The starting design was a 78-residue helical minibinder, modelled with its fourth and fifth helices lying against a nucleotidyltransferase domain-containing protein from Chloroflexota.

Target sequence: MGSNPWVEFDVSACRAYLQARQEQRHQAREQRRRAALRAVRAAACSILPRFPGIRRAYLFGSVLRPGAMRASSDVDVAIEGELSAESYFALWRELERAAAGWLIDLVELDRNPRLAARVRETGELIYERSDSDAESRHCG

Starting binder: PSPMELVRDREFLEKVLSLVEEGDEEGVKQLLVKNGVAKEEEIKIVFRKLKKIVKRARTLEEMLKYIMYLLIYTVKNN

Predicted starting complex, target first:
Amino acid sequence: MGSNPWVEFDVSACRAYLQARQEQRHQAREQRRRAALRAVRAAACSILPRFPGIRRAYLFGSVLRPGAMRASSDVDVAIEGELSAESYFALWRELERAAAGWLIDLVELDRNPRLAARVRETGELIYERSDSDAESRHCG
Amino acid sequence: PSPMELVRDREFLEKVLSLVEEGDEEGVKQLLVKNGVAKEEEIKIVFRKLKKIVKRARTLEEMLKYIMYLLIYTVKNN
């Protein structure tokens, strides 16, 4: 059975169309990931200074990895320091309110030493408290 | 009892915990909205946070304490 040029042309055009749509979806996901990074970095820099028990904060997880973040993903934020439970939930709400509609997974590193080691190694430092009038921050 | 009194009640907190352990988001919605603890539009976010508390807590007492404070904060912001 020889090839039918009309059948193969139709299949090739359909395949190219589907590949273009897949690439468009990938680029849209990457744009959303980058927007999430910008939004959460900005939110952390504006909000964390008001919580004096926080020494450091990091981004970690899928938000840092190209292609890994899904539309339904929380943005993983780790904090190092001491907060009352009430202040912890206040911070969580304020971060989400400022993060342009992104949901935050707020993790306390002092309660999870194994995660803390991994986050310090592979995470992105986005806030560090200074004892001086000038704050040291990683707003990148 | 008021919503603030209710969220400090251990029996209420244990009922919330039981529903979360069953994955029963609708049950949590009915319990919290009916008792004025949360608004319907808040339930998806509150349930997500409840699941994270249950997954991460090391003891029952830690679970109940964190559930209590999440719900106290939710009541205050109604």

On binder helix 4, Arg48, Lys49, Lys52 and Arg56 formed salt bridges with an acidic patch made of the target's Asp74, Glu96 and Asp105. Helix 5 set Tyr66, Tyr69, Leu70 and Tyr73 around the target's Phe89. Nothing here was measured: the structures were predicted, and each binding change reflects how a model rated that variant's interface.

Every candidate was made from the parent sequence, meaning the best binder up to that point.

## Candidate 1

Mutating lysine 49 to asparagine and tyrosine 69 to alanine gave a large predicted loss. Lys49 had rested on the target's Trp92 and paired with Glu96, while Tyr69 had covered target residues Ala85, Glu86 and Phe89. The mutant could not be placed reliably, so there were no new contacts to interpret.

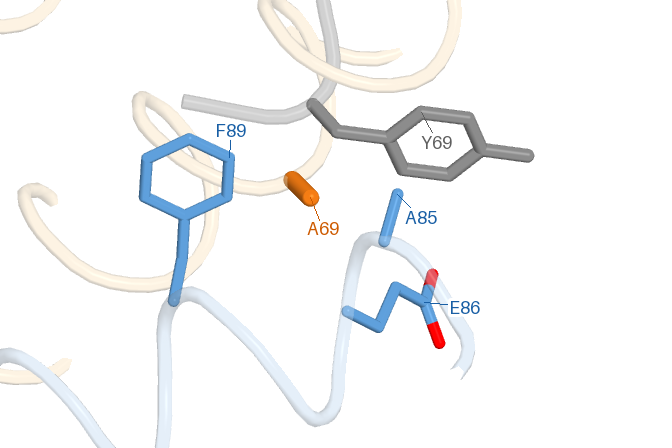
Tyrosine 69 to alanine, with the old side chain in gray, the new one in orange, and the target's Ala85, Glu86 and Phe89 in blue. These views use one predicted model apiece and draw its polar contacts as dashes; only those that persist from model to model count as bonds in the text.

## Candidate 2

With isoleucine 45 changed to lysine and lysine 49 to tyrosine, the binder ranked far lower. Ile45 had leaned on the target's Leu103, and tyrosine could not supply the charge that Lys49 offered to target Glu96. The docking was again uncertain, and the shared removal of Lys49 made it a plausible cause.

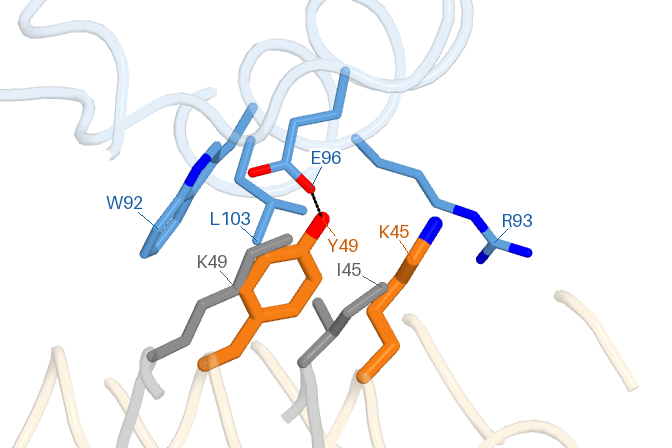
Lysine 49 to tyrosine and isoleucine 45 to lysine, beside the target's Trp92, Arg93, Glu96 and Leu103.

## Candidate 3

Isoleucine 45 to asparagine, together with arginine 58 to lysine, outperformed the parent sequence in silico. Asn45 only grazed the target's Glu96 and Leu103, and Lys58, in a loop, brushed target Arg111 where Arg58 had had no lasting contact.

Binder Tyr73 left target Phe89, but binder Arg48 gained a salt bridge to Glu96 and a hydrogen bond to the Ile104 backbone. Replacing the nearby isoleucine may have let Arg48 settle better, though neither mutation was tested alone. Both were carried forward.

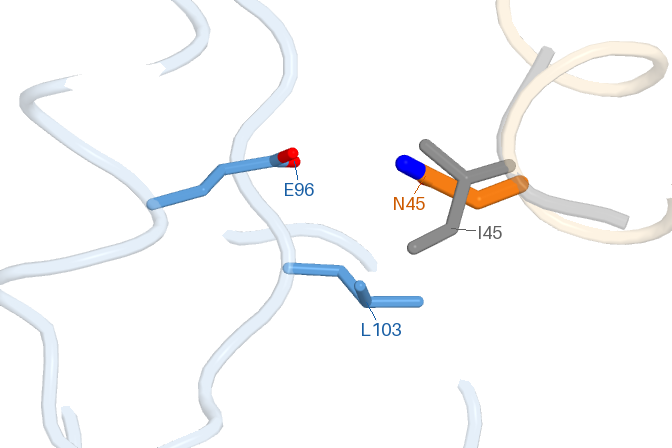
Isoleucine 45 to asparagine, near the target's Glu96 and Leu103.

## Candidate 4

Predicted binding was much weaker after mutating arginine 56 to phenylalanine and tyrosine 69 to glutamate. Position 56 traded its salt bridge with target Asp105 for contact with Asn112 and a backbone hydrogen bond to Arg111. Glu69 touched only target Ala85, and binder Lys52 lost its pairing with Asp74. Removing a positive charge and adding a negative one probably suited this acidic surface poorly.

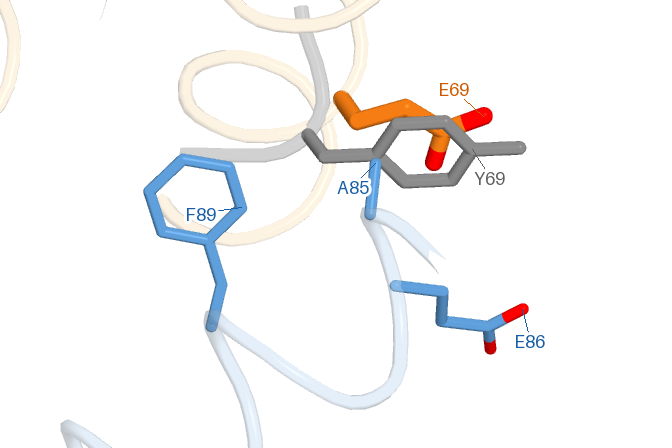
Tyrosine 69 to glutamate, facing the target's Ala85, Glu86 and Phe89.

## Candidate 5

The pairing of lysine 52 to histidine with leucine 70 to alanine underperformed badly in silico. Lys52 had bridged the target's Asp74 and Asp105 while lying against Trp92, and Leu70 had touched target Phe89. No trustworthy binding arrangement emerged. Histidine is shorter than lysine and mostly neutral, and alanine offers little hydrophobic surface, so either could have contributed.

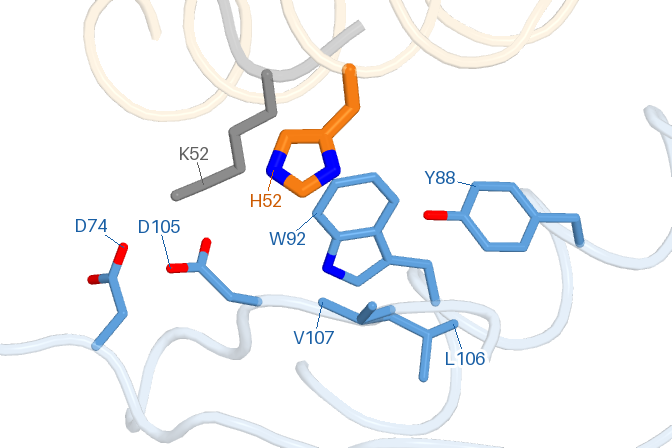
Lysine 52 to histidine, among target residues including Asp74, Trp92 and Asp105.

## Candidate 6

Changing leucine 70 to glutamine and asparagine 77 to tyrosine produced a predicted loss. Gln70 still met the target's Phe89, Tyr77 still met its Arg93, and binder Tyr73 returned to Phe89. The contacts did not explain the drop, although a polar amide may be a poorer neighbour than leucine for that ring.

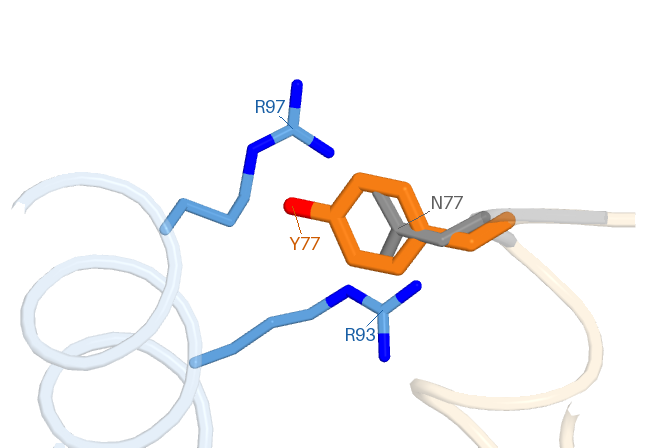
Asparagine 77 to tyrosine, next to the target's Arg93 and Arg97.

## Candidate 7

A binder carrying arginine 48 to glutamine and leucine 70 to isoleucine was predicted to bind far more weakly. Arg48 had engaged the target's Asp74, Glu96, Leu103 and Ile104, whereas the shorter, neutral Gln48 found no stable partner. Ile70 stayed on target Phe89, so the arginine looked the likelier cause. Binder Lys52 also lost Trp92, and binder Tyr66 lost Tyr88 and its hydrogen bond to Glu108.

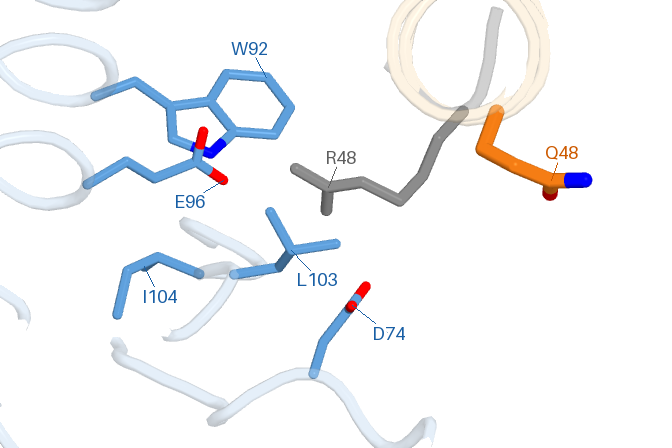
Arginine 48 to glutamine, with the target's Asp74, Trp92, Glu96, Leu103 and Ile104.

## Candidate 8

Arginine 48 to isoleucine plus tyrosine 69 to asparagine ranked far below the parent sequence. Ile48 held none of the arginine's contacts, and Asn69 kept the target's Ala85 and Phe89 but not Glu86. A new hydrogen bond from binder Asn45 to Glu96 apparently could not replace the missing salt bridges.

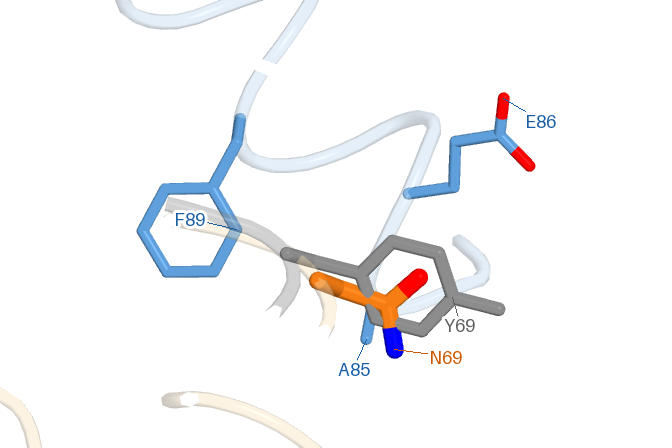
Tyrosine 69 to asparagine, opposite the target's Ala85, Glu86 and Phe89.

## Candidate 9

Mutating tyrosine 69 to alanine and tyrosine 73 to phenylalanine brought a predicted gain. Despite its size, Ala69 still touched the target's Ala85, Glu86 and Phe89. Phe73 reached target Phe89, Ala90 and Arg93, where the parent's tyrosine had met only Ala90, and binder Arg56 added a hydrogen bond to the Leu106 backbone.

Less bulk and one fewer hydroxyl at these respective positions may have let helix 5 fit more snugly. The result also pointed to position 49 as the main problem in candidate 1. Both mutations joined the parent sequence.

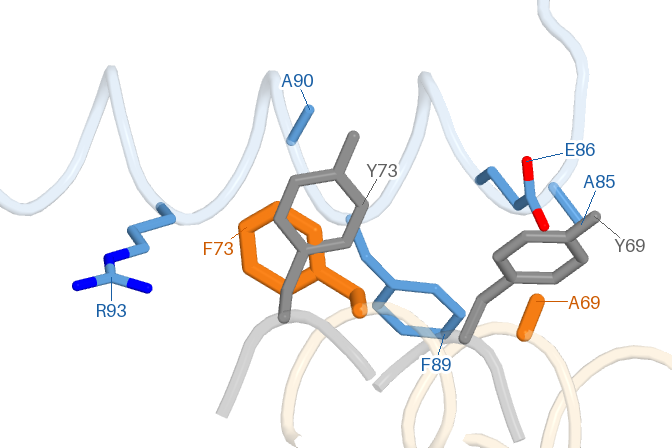
Tyrosine 73 to phenylalanine and tyrosine 69 to alanine, against the target's Ala85, Glu86, Phe89, Ala90 and Arg93.

## Candidate 10

A large predicted loss followed from lysine 58 to phenylalanine and tyrosine 66 to isoleucine. Phe58 lay against the target's Tyr88 and Arg111, giving up the lysine's hydrogen bond to the Arg111 backbone. Ile66 kept target Ala85 and Tyr88 but lost Phe89 and the tyrosine's hydrogen bonds to Glu108 and Arg111. The binder shifted, suggesting that those polar links had helped position it.

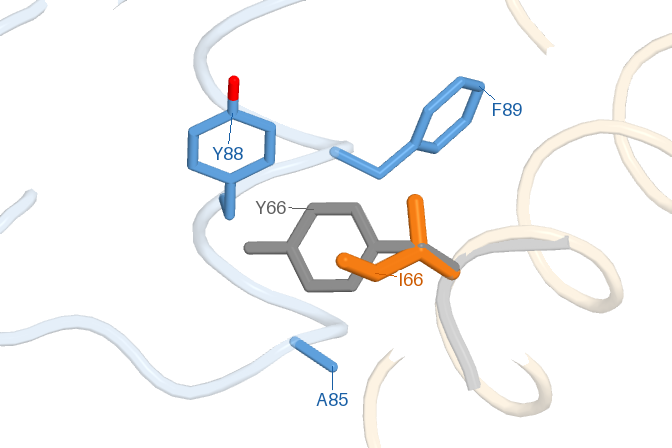
Tyrosine 66 to isoleucine near the target's Ala85, Tyr88 and Phe89, with the old binder overlaid on the new pose.

## Candidate 11

Lysine 49 to valine, combined with phenylalanine 73 to tryptophan, strongly underperformed in silico. Val49 touched the target's Phe89 and Trp92 but could not pair with Glu96, and the larger Trp73 lost Phe89. Binder Arg48 let go of the Ile104 backbone, and binder Asn77 no longer rested on Arg93. Lost charge and added bulk were both plausible causes.

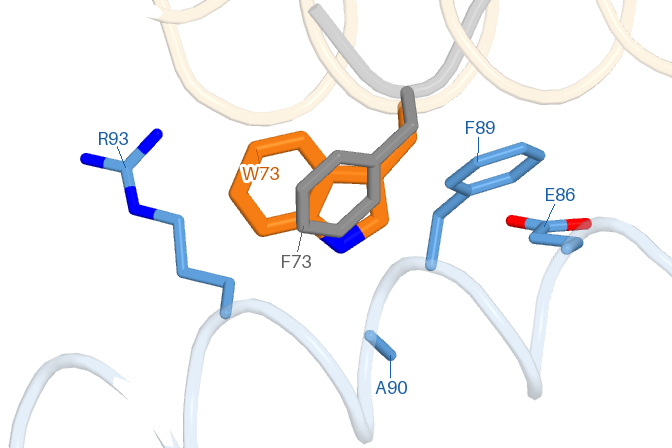
Phenylalanine 73 to tryptophan, beside the target's Glu86, Phe89, Ala90 and Arg93.

## Candidate 12

With alanine 69 mutated to tyrosine and leucine 70 to phenylalanine, predicted binding was far weaker. Both positions kept their target partners, but on helix 4, Arg48 lost its hold on the target's Glu96, Leu103 and Ile104. Extra rings around target Phe89 may have disturbed the fit of the neighbouring binder helix.

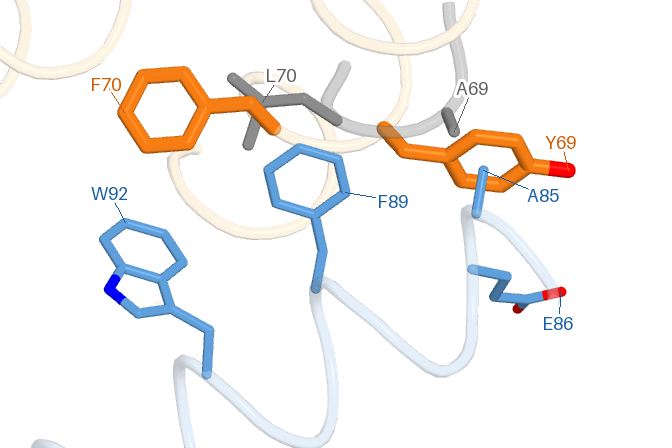
Alanine 69 to tyrosine and leucine 70 to phenylalanine, with the target's Ala85, Glu86, Phe89 and Trp92.

## Candidate 13

The candidate with valine 33 to leucine and alanine 69 to tyrosine ranked lower. Position 33, on helix 3, had no regular target contact before or after, and Tyr69 met the same residues as alanine. Binder Arg48 and Phe73 gained packing against Asp74 and Glu86 respectively, but binder Arg56 lost its bond to the Leu106 backbone. This fitted a preference for alanine at 69, though an indirect effect of Leu33 remained possible.

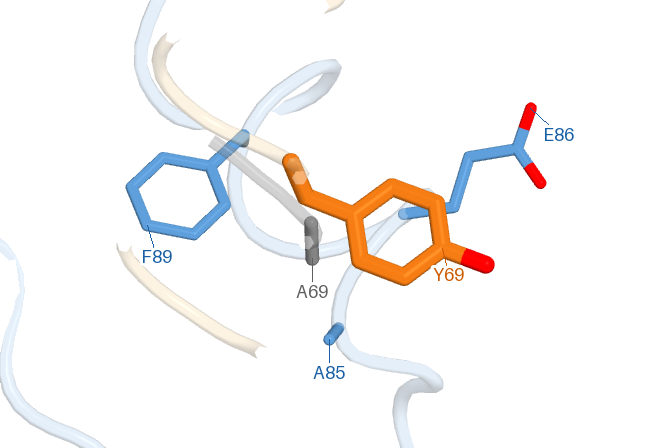
Alanine 69 to tyrosine, facing the target's Ala85, Glu86 and Phe89.

## Candidate 14

Changing arginine 48 to valine and arginine 56 to lysine caused a steep predicted loss. Lys56 preserved the salt bridge to target Asp105 and the hydrogen bond to the Leu106 backbone, while Val48 fell out of steady contact. As in candidates 7 and 8, the missing reach and charge of Arg48 seemed the best explanation.

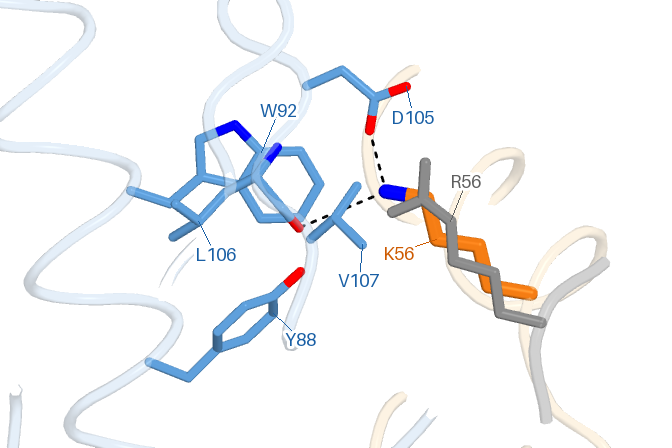
Arginine 56 to lysine, near target residues including Asp105, Leu106 and Val107.

## Candidate 15

After mutating tyrosine 66 to phenylalanine and leucine 70 to threonine, the design was predicted to bind much more weakly. Phe66, lacking the hydroxyl, made no hydrogen bonds to the target's Glu108 or Arg111 and sat on Ala85, Glu86 and Phe89. Thr70 left target Phe89 and only skimmed Arg93. The binder moved, and its Arg48 exchanged Glu96, Leu103 and Ile104 for Asp105. Either mutation could have started the slide.

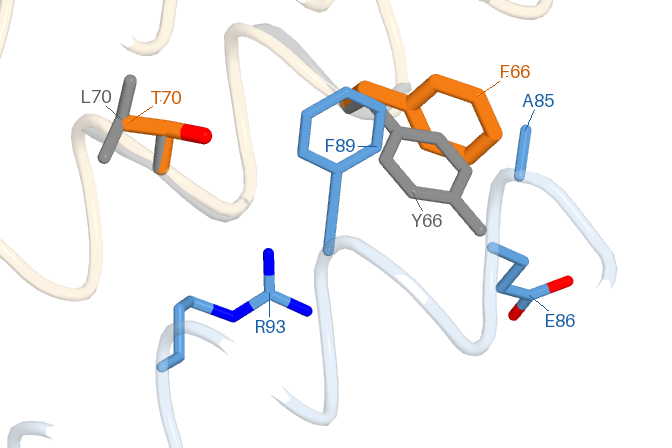
Tyrosine 66 to phenylalanine and leucine 70 to threonine by the target's Ala85, Glu86, Phe89 and Arg93, with the old binder superimposed on the new pose.

## Candidate 16

Lysine 52 to leucine with alanine 69 to tyrosine ranked much lower. Leu52 still lay against the target's Trp92 and Asp105 but could not form salt bridges with Asp74 or Asp105. As in candidate 13, Tyr69 kept its partners and binder Arg56 lost its backbone bond to Leu106. The steeper drop here suggested that the charge at 52 mattered beyond packing alone.

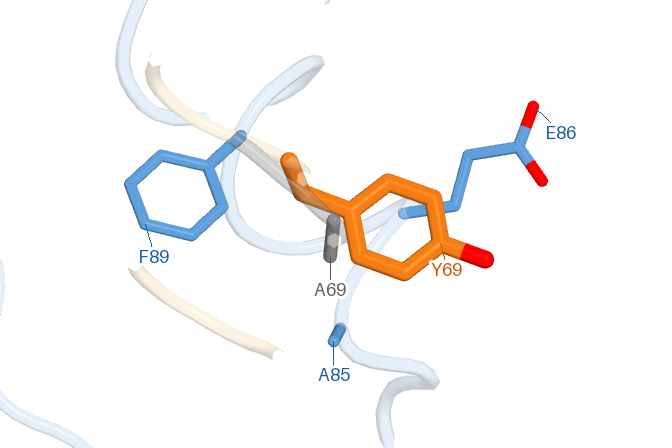
Alanine 69 to tyrosine, alongside the target's Ala85, Glu86 and Phe89.

## Candidate 17

Predicted binding weakened with lysine 49 to isoleucine and asparagine 77 to tyrosine. Ile49 contacted the target's Phe89 and Trp92 but gave up the Glu96 salt bridge. Tyr77 stayed against target Arg93 without the asparagine's hydrogen bond, and binder Arg56 lost its bond to Leu106. Added hydrophobic contact seemingly did not repay the lost polar interactions.

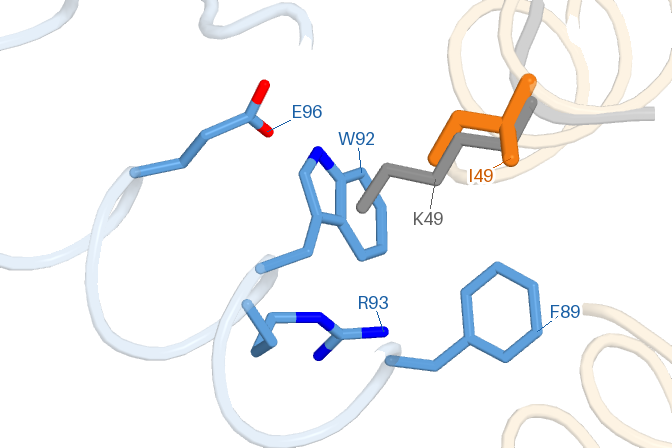
Lysine 49 to isoleucine, among the target's Phe89, Trp92, Arg93 and Glu96.

## Candidate 18

Tyrosine 66 to isoleucine plus alanine 69 to serine underperformed by a wide margin in silico. Ile66 lost the target's Tyr88, Glu108 and Arg111, and Ser69 left the alanine's partners for a faint contact with Arg93. The binder shifted, pulling its Arg48 off Glu96, Leu103 and Ile104. Every candidate that replaced Tyr66 had moved, which suggested an anchoring role.

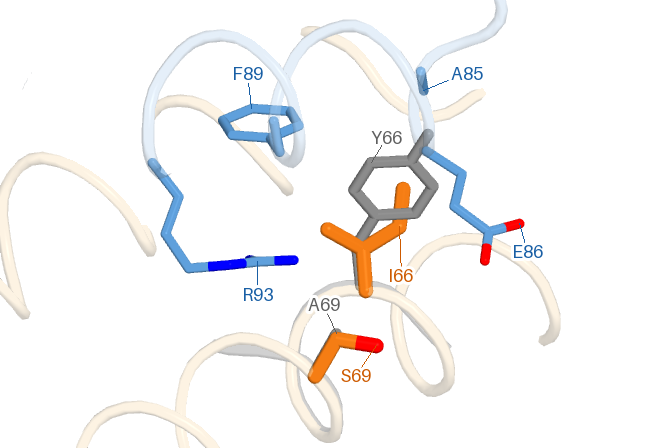
Tyrosine 66 to isoleucine and alanine 69 to serine near the target's Ala85, Glu86, Phe89 and Arg93, with the old binder aligned to the new pose.

## What the predictions favored

Candidate 9 was the best overall and ranked far higher than the start, with a confidently predicted interface. It carried isoleucine 45 to asparagine, arginine 58 to lysine, tyrosine 69 to alanine and tyrosine 73 to phenylalanine.

Final binder: PSPMELVRDREFLEKVLSLVEEGDEEGVKQLLVKNGVAKEEEIKNVFRKLKKIVKRAKTLEEMLKYIMALLIFTVKNN

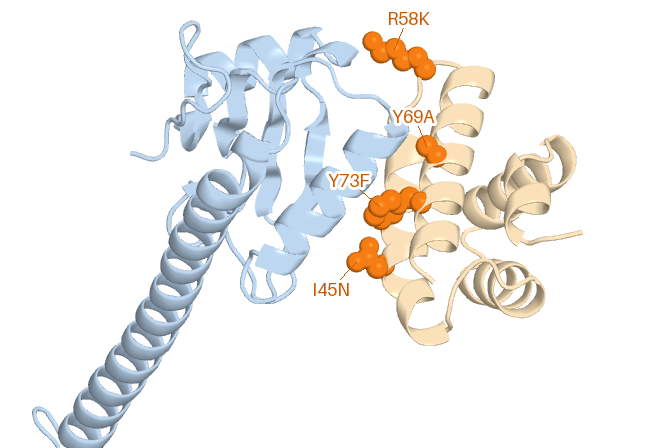
The whole final complex, with the target in pale blue, the binder in pale orange, and side chains that differ from the start as orange spheres.

Because mutations came in pairs, the preferences at single positions remained inferences. On helix 4, the predictions favored long, positive side chains: Arg48 for the target's Asp74 and Glu96, Lys49 for Glu96, Lys52 for Asp74 and Asp105, and Arg56 for Asp105. The arginines also reached the backbone of the target's strand, while the lysines lay against its Trp92.

Around the target's Phe89, they favored a close hydrophobic fit from binder Ile53, Tyr66, a small Ala69, Leu70 and Phe73. Hydrogen bonds flanked that patch, from binder Tyr66 to Glu108 and Arg111 and from binder Asn77 to Arg93. The changes to avoid, by these predictions, were neutralizing the helix 4 charges, replacing Tyr66, making position 70 polar or otherwise reshaping it, and crowding positions 69, 70 or 73 with larger rings.